# An antibody Fv against primosomal replication protein N

The target is primosomal replication protein N from Chitinibacteraceae: MTKSNRVLLYGTLIEKQTLRVTPAGIPVLELVVLHESEQLENDTPRRVTLEAPARASGPVAEALSKLQIGQELKVAGFLVSMGQKFRRRLVLHIEQYELLN

The starting Fv, with heavy (H:) and light (L:) chains each numbered sequentially and target residues left unprefixed: VH: QVQLVQSGGGVVQPRRSLRLSCAASGFTIGDSVVHWVRQAPGKGLEWVAVIYANGNKKYYADSVKGRFTVSRDNSKNTLYLQMNSLRAEDTSVYYCAREEVTEEDDYYEATGLGTWGQGTLVTVSS VL: QPVLTQPPSASGSPGQRVTISCSGSSSNIGGYAVNWYQQLPGTAPKLLIYSDNKRSSGVPDRFSGSKSGTSASLAISGLQSEDEAVYYCAAYDFSLNPNLVFGGGTKLTVL

Folding the sequences together gives this model.
């Protein structure tokens, strides 16, 4: 039984790095998605701003690498740690995206 | 010292086969990303093929796909390029070259061809 | 017509600065890092610049690389006679099924 780990985030592409190619031949993109929203917390509106470090691999990485900085998008994926050394630093692994406007 | 030593070239007739060897020393061929790059006389570099680490993926230029096969023998620490159905336009110096791998945070990244073999001339002539 | 376009030749006098251009597309230089190779006559190519602008081990600091958009440039300052060689740019490109593409090469002559 697969345990759930799903994130949907609306935001703006504010940073992307050059595509990297792993020794297995897989393109990887590292990027940052800016999220701004208003959420209800205990029935009180709260402004939320965050810059989500994100990562994509394969065809999704190549497609995202072609987007312009400032593109609004919806991303879907799951959370991973940055790596074995940085288990408390989260990265959104993007599996899918949709352009907004 | 890191080194690639090539062998197996020569003169062959069209539609015949030839196998090139690329022997590695100072590193493990099975853990490496290795490309084949060729250069026709007086011409530029042309990418031919790649085998990625652990032998999971192999890719070929359209000009050689279906005729050339990359393989490796980890017990001999050697990479091979099997060239079948050779044509006159396959005449070139053939290089094997290892892509450099650098560590970036949690990923290894392949960057540039840092180790080249000395080249092996293949001449396809009637 | 193919993938990476370089001028076929370039020249300069000793001590001068020369630049060599490399033009590509969003499927290669626009997305992936550019590497530069030097090929001296009768020898295998040698990695000169990787990751757009980083010098390979042993490469003098008078060699530098840069990238803007889908174009890259190799600059050689303080030109010396031993710099006479053919220079190739290269990048990954997965769009046409080759994984790596090269420019046509630029033959640099030191006058």
């Amino acid at each position: 039984m697969t345990k759930s780990n799903r994130v949907l985030l609306y935001g703006t592409l504010i940073e992307k790095q050059t595509l990297r190619v792993t020794p297995a031949g897989i393109p990887v993109l590292e990027l940052v998605v800016l999220h701004e929203s208003e959420q209800l917390e205990n029935d009180t509106p709260r402004r939320v701003t965050l810059e989500a470090p994100a990562r994509a691999s394969g065809p999704v990485a190549e497609a995202l690498s072609k987007l312009q900085i400032g593109q609004e998008l919806k991303v879907a994926g799951f959370l991973v740690s940055m790596g074995q050394k940085f288990r408390r630093r989260l990265v959104l692994h993007i599996e899918q995206y949709e352009l907004l406007n | 010292q890191v080194q690639l030593v090539q062998s197996g070239g020569g003169v062959v007739q069209p539609r015949r086969s030839l196998r090139l060897s690329c022997a590695a020393s100072g590193f493990t061929i099975g853990d490496s990303v290795v490309h084949w790059v060729r250069q026709a006389p007086g011409k530029g570099l042309e990418w031919v093929a790649v085998i990625y680490a652990n032998g999971n993926k192999k890719y070929y230029a359209d000009s050689v796909k279906g005729r050339f096969t990359v393989s490796r023998d980890n017990s001999k620490n050697t990479l091979y390029l099997q060239m079948n159905s050779l044509r006159a336009e396959d005449t070139s110096v053939y290089y094997c070259a290892r892509e450099e791998v650098t560590e970036e945070d949690d990923y290894y990244e392949a960057t540039g061809l840092g180790t080249w073999g000395q080249g092996t001339l293949v001449t396809v002539s009637s | 017509q193919p993938v990476l376009t370089q001028p076929p030749s370039a020249s300069g006098s000793p001590g001068q600065r020369v630049t060599i251009s490399c033009s590509g597309s969003s499927s290669n230089i626009g997305g992936y890092a550019v590497n530069w190779y030097q090929q001296l006559p009768g020898t295998a190519p040698k990695l000169l610049i990787y990751s757009d602008n980083k010098r390979s081990s042993g490469v003098p600091d008078r060699f530098s690389g840069s990238k803007s958009g889908t174009s890259a440039s190799l600059a050689i300052s303080g030109l010396q006679s031993e710099d006479e060689a053919v220079y190739y740019c290269a990048a990954y490109d997965f769009s046409l099924n080759p994984n790596l593409v090269f420019g046509g090469g630029t033959k640099l002559t030191v006058l």

All structures and binding outcomes here come from prediction, and none has been measured.

## The loops around Pro23

Problem: How does H:Y108P/L:Y92W, in CDR-H3 and CDR-L3, compare with the starting design?

Solution: The variant is expected to be a much weaker binder. Originally H:Tyr108 rests on Pro23 and L:Tyr92 on Val21, but the variant has no reliable modelled pose. Proline restricts the backbone and tryptophan adds bulk, so either could be responsible.

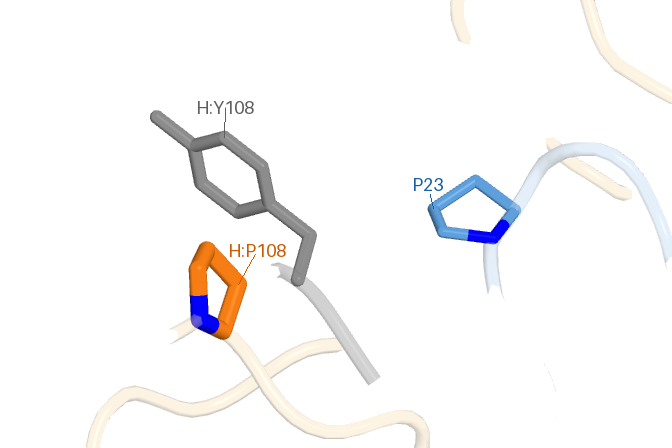
H:Y108P beside Pro23, overlaid on the earlier design's pose, with the old side chain gray, the new one orange and target residues blue. Only one of the repeated predictions is pictured each time, with dashes for its possible hydrogen bonds; the text counts only contacts that most of the models share.

Problem: What does H:Y52L/H:A53M do in CDR-H2?

Solution: Predicted affinity is far lower. H:Tyr52 covers the turn formed by Pro23, Ala24 and Gly25, while H:Ala53 touches Pro23 and makes a backbone hydrogen bond with it. The variant cannot be placed confidently. Losing the ring or crowding the turn with methionine might explain this.

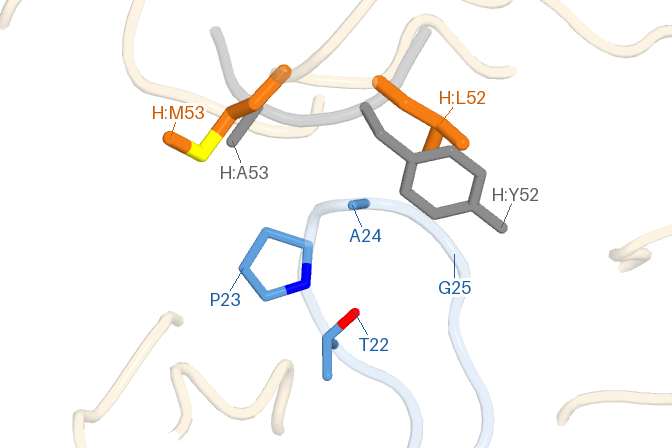
H:Y52L/H:A53M with target residues Thr22 to Gly25.

Problem: What follows from H:V33Y/L:S26L, in CDR-H1 and CDR-L1?

Solution: The pair is predicted to be strongly deleterious. H:Val33 sits against Pro23, whereas L:Ser26 only grazes Lys66. Tyrosine may be too large beside Pro23, but with no dependable pose and two substitutions, the cause is uncertain.

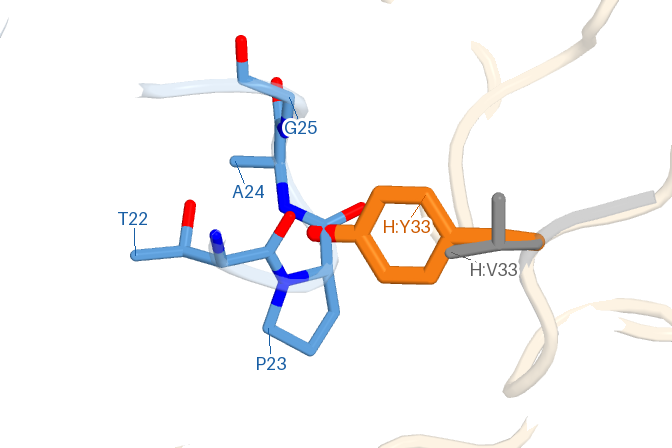
H:V33Y near Thr22 to Gly25, overlaid on the earlier design's pose.

Problem: How does H:Y52F/H:A110L, in CDR-H2 and CDR-H3, fare?

Solution: It is predicted to be beneficial and becomes the running best. H:Phe52 covers the same turn as tyrosine. H:Leu110 keeps alanine's backbone hydrogen bond to Val21 and adds packing against Val21, Thr22 and Pro23. Elsewhere, H:Asp106 gains a salt bridge to Arg55 and H:Val101 leaves Pro23. Extra nonpolar burial is a plausible reason, though neither substitution is isolated.

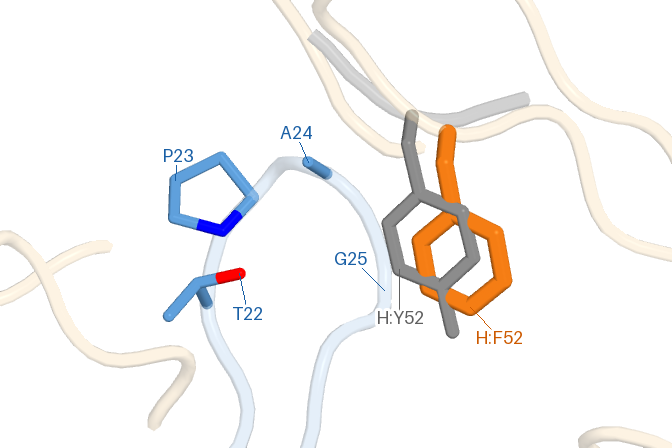
H:Y52F with target residues Thr22 to Gly25.

Problem: What happens with H:F52L alone?

Solution: Predicted affinity is lower. Leucine reaches only Gly25, giving up Pro23 and Ala24, although H:Asn54 now touches Ala24. A broad, flat ring seems to cover this turn better than a branched side chain.

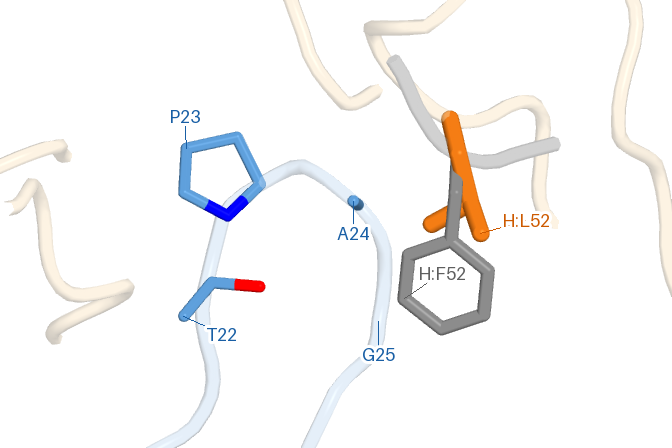
H:F52L with target residues Thr22 to Gly25.

Problem: What is the effect of H:F52H/L:Y32T?

Solution: A much weaker binder is expected. In the running best, H:Phe52 lies over the turn and L:Tyr32, in CDR-L1, lies across Leu19, Val21 and Pro27. No trustworthy pose emerges with the smaller, more polar replacements, which probably suit these nonpolar patches poorly. Their separate shares are unknown.

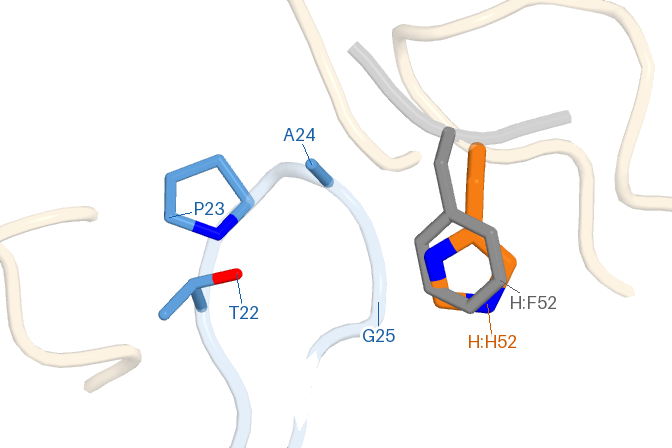
H:F52H with target residues Thr22 to Gly25.

## Along the Arg20–Thr22 strand

Problem: How does L:Y92Q affect the design?

Solution: It is predicted to be strongly deleterious. Glutamine still touches Val21, but H:Phe52 loses Pro23, L:Tyr32 loses Pro27 and L:Phe94 loses Gly25, while H:Val101 regains Pro23. These scattered changes suggest that the tyrosine ring helps position neighbouring loops in a way that a flexible, polar side chain cannot.

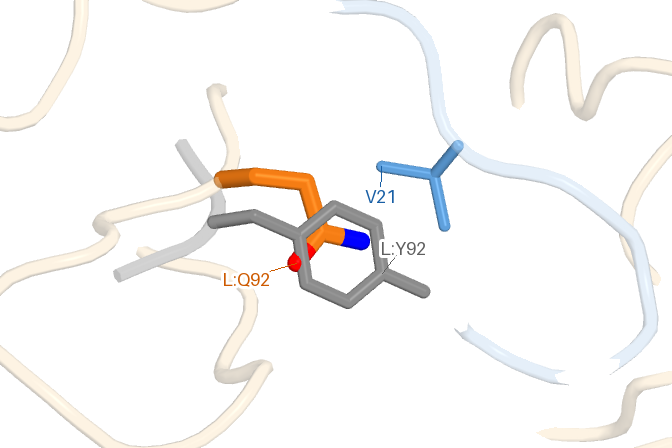
L:Y92Q beside Val21.

Problem: What does H:L110W/L:Y32E do?

Solution: Predicted affinity falls sharply. H:Leu110 and L:Tyr32 both contact Val21 and its neighbours, and without them the binding mode is uncertain. Tryptophan may overfill leucine's space, or glutamate may bring charge onto a nonpolar patch near the acidic Glu62.

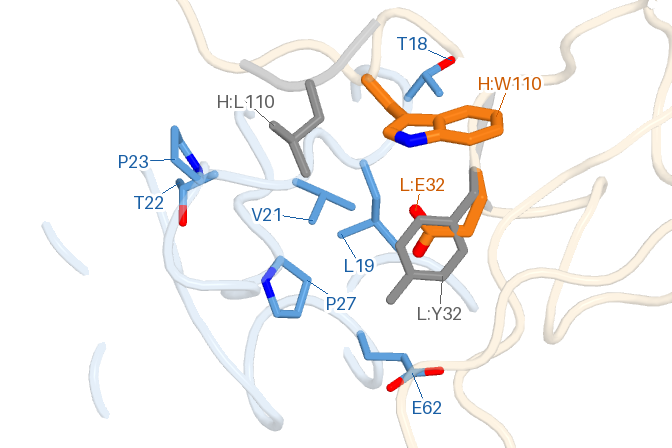
H:L110W/L:Y32E near Leu19, Val21, Pro23, Pro27 and Glu62, overlaid on the earlier design's pose.

Problem: How does H:E109W, in CDR-H3, compare with the running best?

Solution: It is expected to be a stronger binder and is carried forward. Glutamate lies against Arg20 and forms a salt bridge with it, whereas tryptophan packs across Arg20, Thr22 and Val28. H:Tyr107 also shifts from Arg20 to Thr22, L:Tyr32 settles against Glu62, and H:Asp106 trades its Arg55 salt bridge for a hydrogen bond to the Gln84 backbone. Covering the strand surface with a large ring apparently outweighs the lost charge pairs.

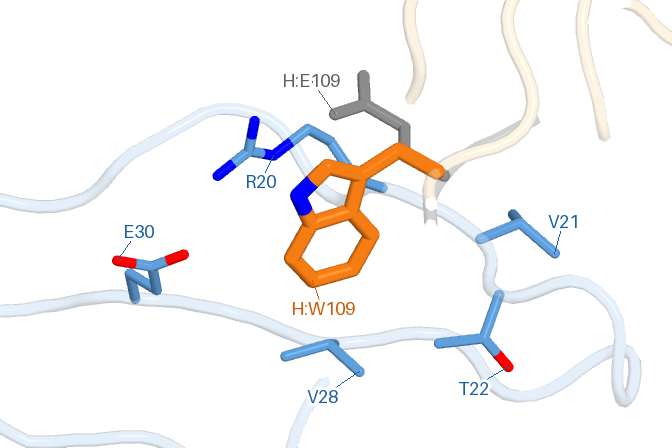
H:E109W with Arg20, Val21, Thr22, Val28 and Glu30.

Problem: What is the outcome of L:Y92F?

Solution: It is predicted to be neutral and is not kept. Phenylalanine preserves the Val21 contact, though L:Phe94 loses Gly25. Set beside the glutamine result, this suggests that the ring matters and the hydroxyl is dispensable.

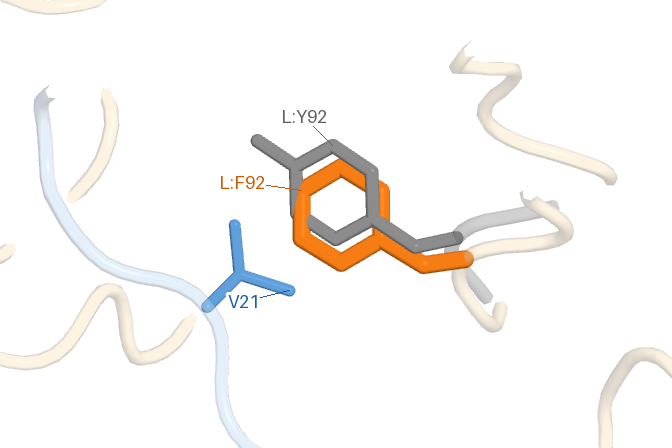
L:Y92F beside Val21.

Problem: What about L:Y32S?

Solution: A weaker binder is expected. Tyrosine spans Leu19, Val21, Pro27 and Glu62 and hydrogen-bonds to Glu62, while serine merely brushes Thr18 and Leu19. New hydrogen bonds, from the L:Ala33 backbone to Leu19 and from L:Lys67 to Thr18, apparently cannot make up for the uncovered patch.

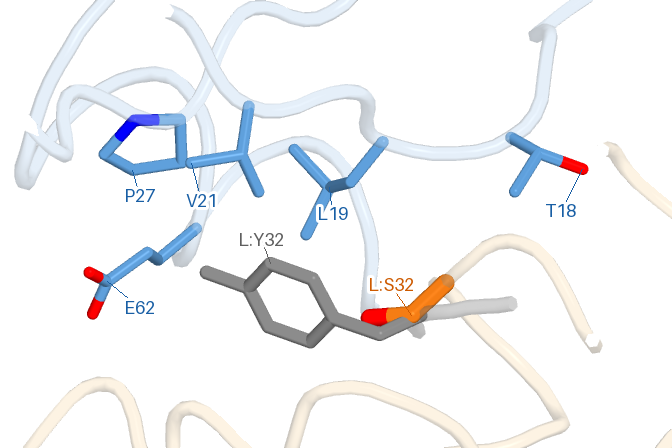
L:Y32S with Thr18, Leu19, Val21, Pro27 and Glu62.

Problem: How does L:Y32F compare?

Solution: Predicted affinity is about the same, so the running best stands. Phenylalanine keeps Leu19, Val21 and Pro27 covered but loses Glu62. Nonpolar packing therefore seems to be this position's main contribution.

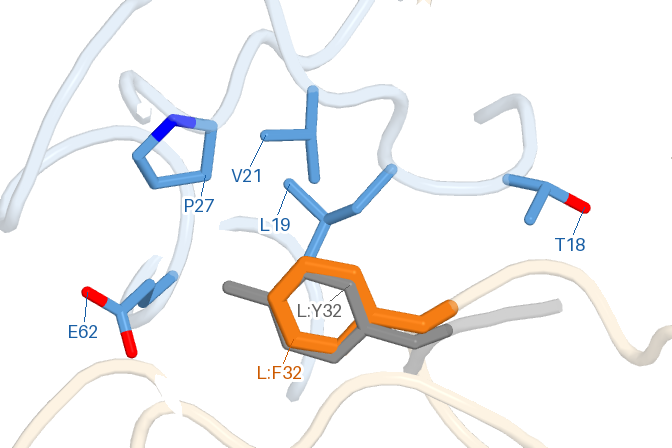
L:Y32F with Thr18, Leu19, Val21, Pro27 and Glu62.

Problem: What does H:Y108A/H:L110V do to CDR-H3?

Solution: The pair is predicted to be neutral and is not retained. Alanine still touches Pro23. Valine keeps the backbone bond and packing with Val21 but no longer reaches Thr22 or Pro23, and L:Tyr32 loosens from Glu62. Leucine's extra reach thus appears unnecessary in this combination, which cautions against crediting it alone for the earlier gain.

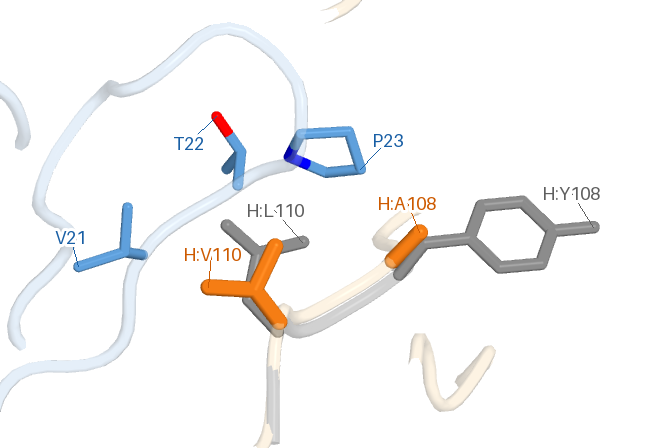
H:Y108A/H:L110V with Val21, Thr22 and Pro23.

Problem: How does L:G31S/L:Y32F, in CDR-L1, fare?

Solution: Predicted affinity is essentially unchanged, and the pair is set aside. Serine keeps glycine's backbone bond to Leu19 and adds a hydrogen bond to Ser65. Phenylalanine again gives up Glu62, while H:Tyr107 loses Thr22 and L:Phe94 loses Gly25. The new bond may add little because water competes for the same groups.

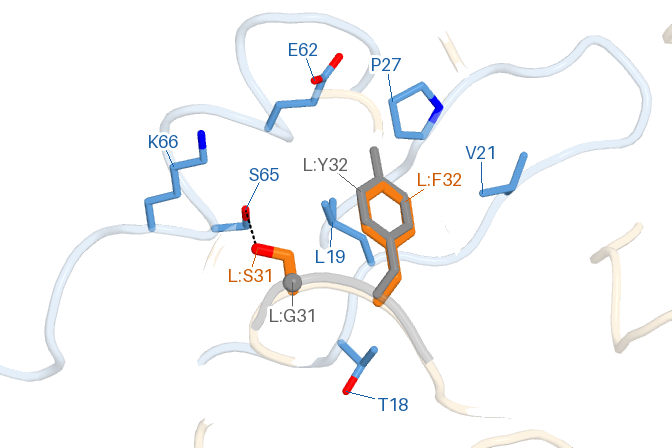
L:G31S/L:Y32F with Leu19, Val21, Pro27, Glu62 and Ser65.

## CDR-L2 and the heavy-chain loops

Problem: What does the charge reversal L:K54E do in CDR-L2?

Solution: It is predicted to be neutral and is not adopted. Neither lysine nor glutamate makes lasting contact with the target, which probably explains why the charge matters so little.

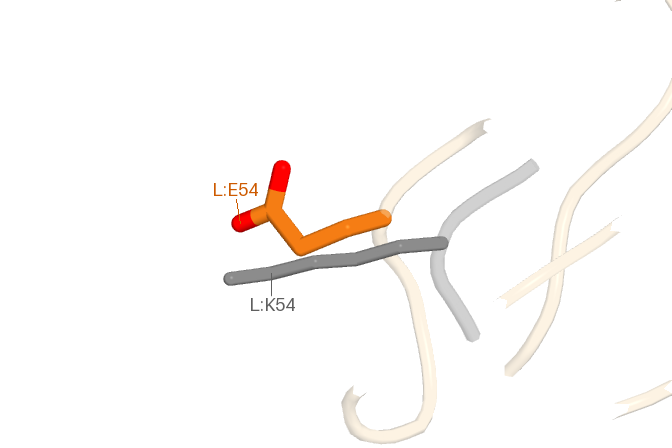
L:K54E, with no target residue near enough to draw.

Problem: What is the effect of H:Y107E/L:Y32F?

Solution: Predicted affinity is higher, and both substitutions enter the running best. H:Tyr107 lies against Thr22 and Arg55, whereas glutamate forms a salt bridge with Arg55. L:Phe32 keeps its nonpolar contacts without Glu62, and H:Asp106 releases Gly83 and Gln84. Because L:Y32F alone is predicted to be neutral in the same background, the gain most likely comes from pairing H:Glu107 with the positive Arg55.

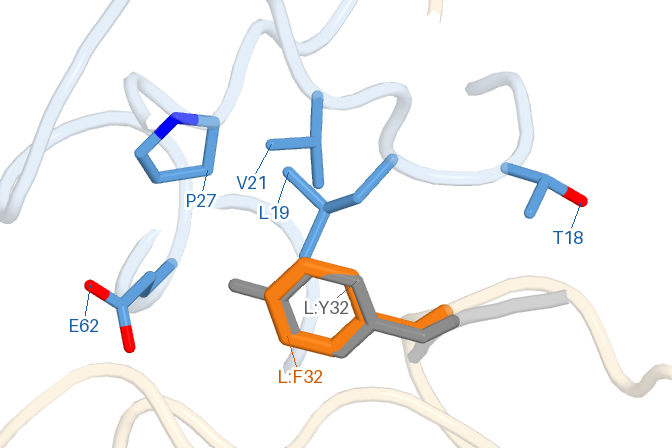
The L:Y32F substitution with Thr18, Leu19, Val21, Pro27 and Glu62.

Problem: What follows from H:A53V/H:E104D, in CDR-H2 and CDR-H3?

Solution: The variant is expected to bind about as well as the running best, which stays. Valine preserves alanine's packing and backbone bond with Pro23, and aspartate preserves glutamate's salt bridge to Arg20. Both conservative substitutions seem to do the same jobs as before.

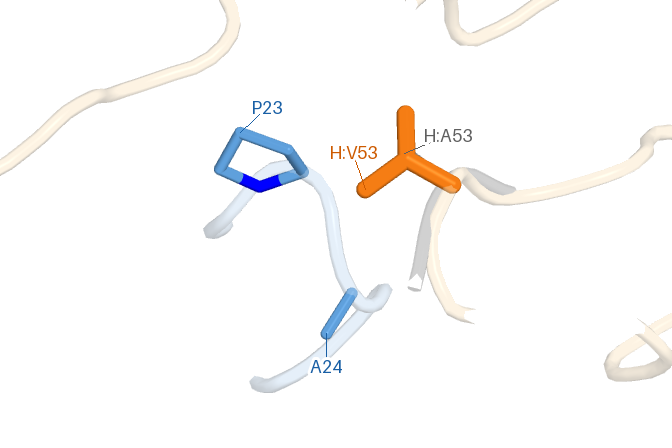
H:A53V with Pro23 and Ala24.

Problem: How does H:Y108P fare on its own?

Solution: It is predicted to be neutral and is not kept. Proline touches Pro23 as tyrosine does, and H:Trp109 gains contact with Val21. This casts suspicion on L:Y92W in the first variant, although the background has changed since then.

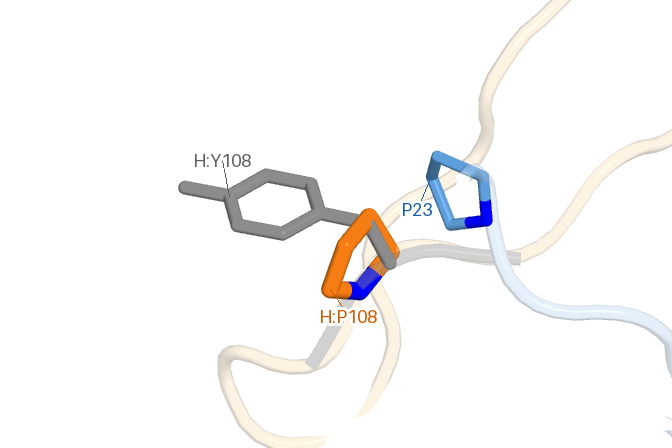
H:Y108P beside Pro23.

## What the target wants from a binder

The overall best design carries H:Y52F/H:Y107E/H:E109W/H:A110L/L:Y32F. Its modelled interface is confident, and it is expected to be a far stronger binder than the starting design.

Its sequence is: VH: QVQLVQSGGGVVQPRRSLRLSCAASGFTIGDSVVHWVRQAPGKGLEWVAVIFANGNKKYYADSVKGRFTVSRDNSKNTLYLQMNSLRAEDTSVYYCAREEVTEEDDEYWLTGLGTWGQGTLVTVSS VL: QPVLTQPPSASGSPGQRVTISCSGSSSNIGGFAVNWYQQLPGTAPKLLIYSDNKRSSGVPDRFSGSKSGTSASLAISGLQSEDEAVYYCAAYDFSLNPNLVFGGGTKLTVL

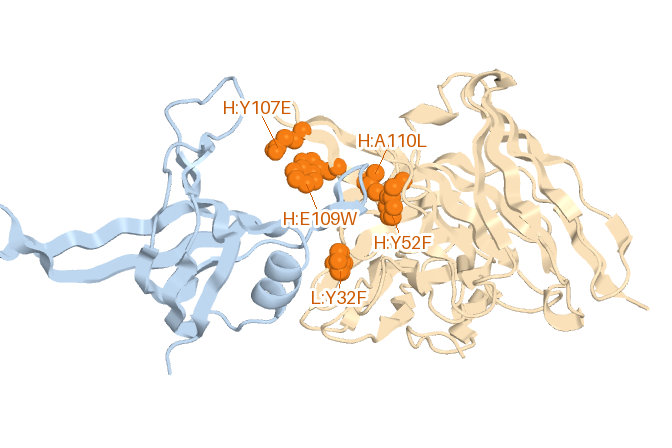
The whole final complex, with the target pale blue, the binder pale orange and side chains that differ from the start as orange spheres.

The predictions favor a binder that covers the target from Leu19 to Val28, anchored by backbone hydrogen bonds from L:Gly31 to Leu19, H:Leu110 to Val21 and H:Ala53 to Pro23.

Aromatic side chains carry much of this interface. The favored residues are phenylalanine at H:52 over the Pro23 turn, tryptophan at H:109 across Arg20, Thr22 and Val28, and tyrosine or phenylalanine at both L:32 and L:92 around Val21. L:Phe94 adds further cover but is never varied. Modest aliphatic residues fit at H:33, H:53 and H:110, while H:108 tolerates quite different shapes. Acidic side chains suit H:107, facing Arg55, and H:104, facing Arg20.

The predictions argue against leucine at H:52, serine at L:32 and glutamine at L:92, each of which removes a ring. Added bulk at H:33, H:53, H:110 or L:92 also deserves caution, although that evidence comes only from paired substitutions.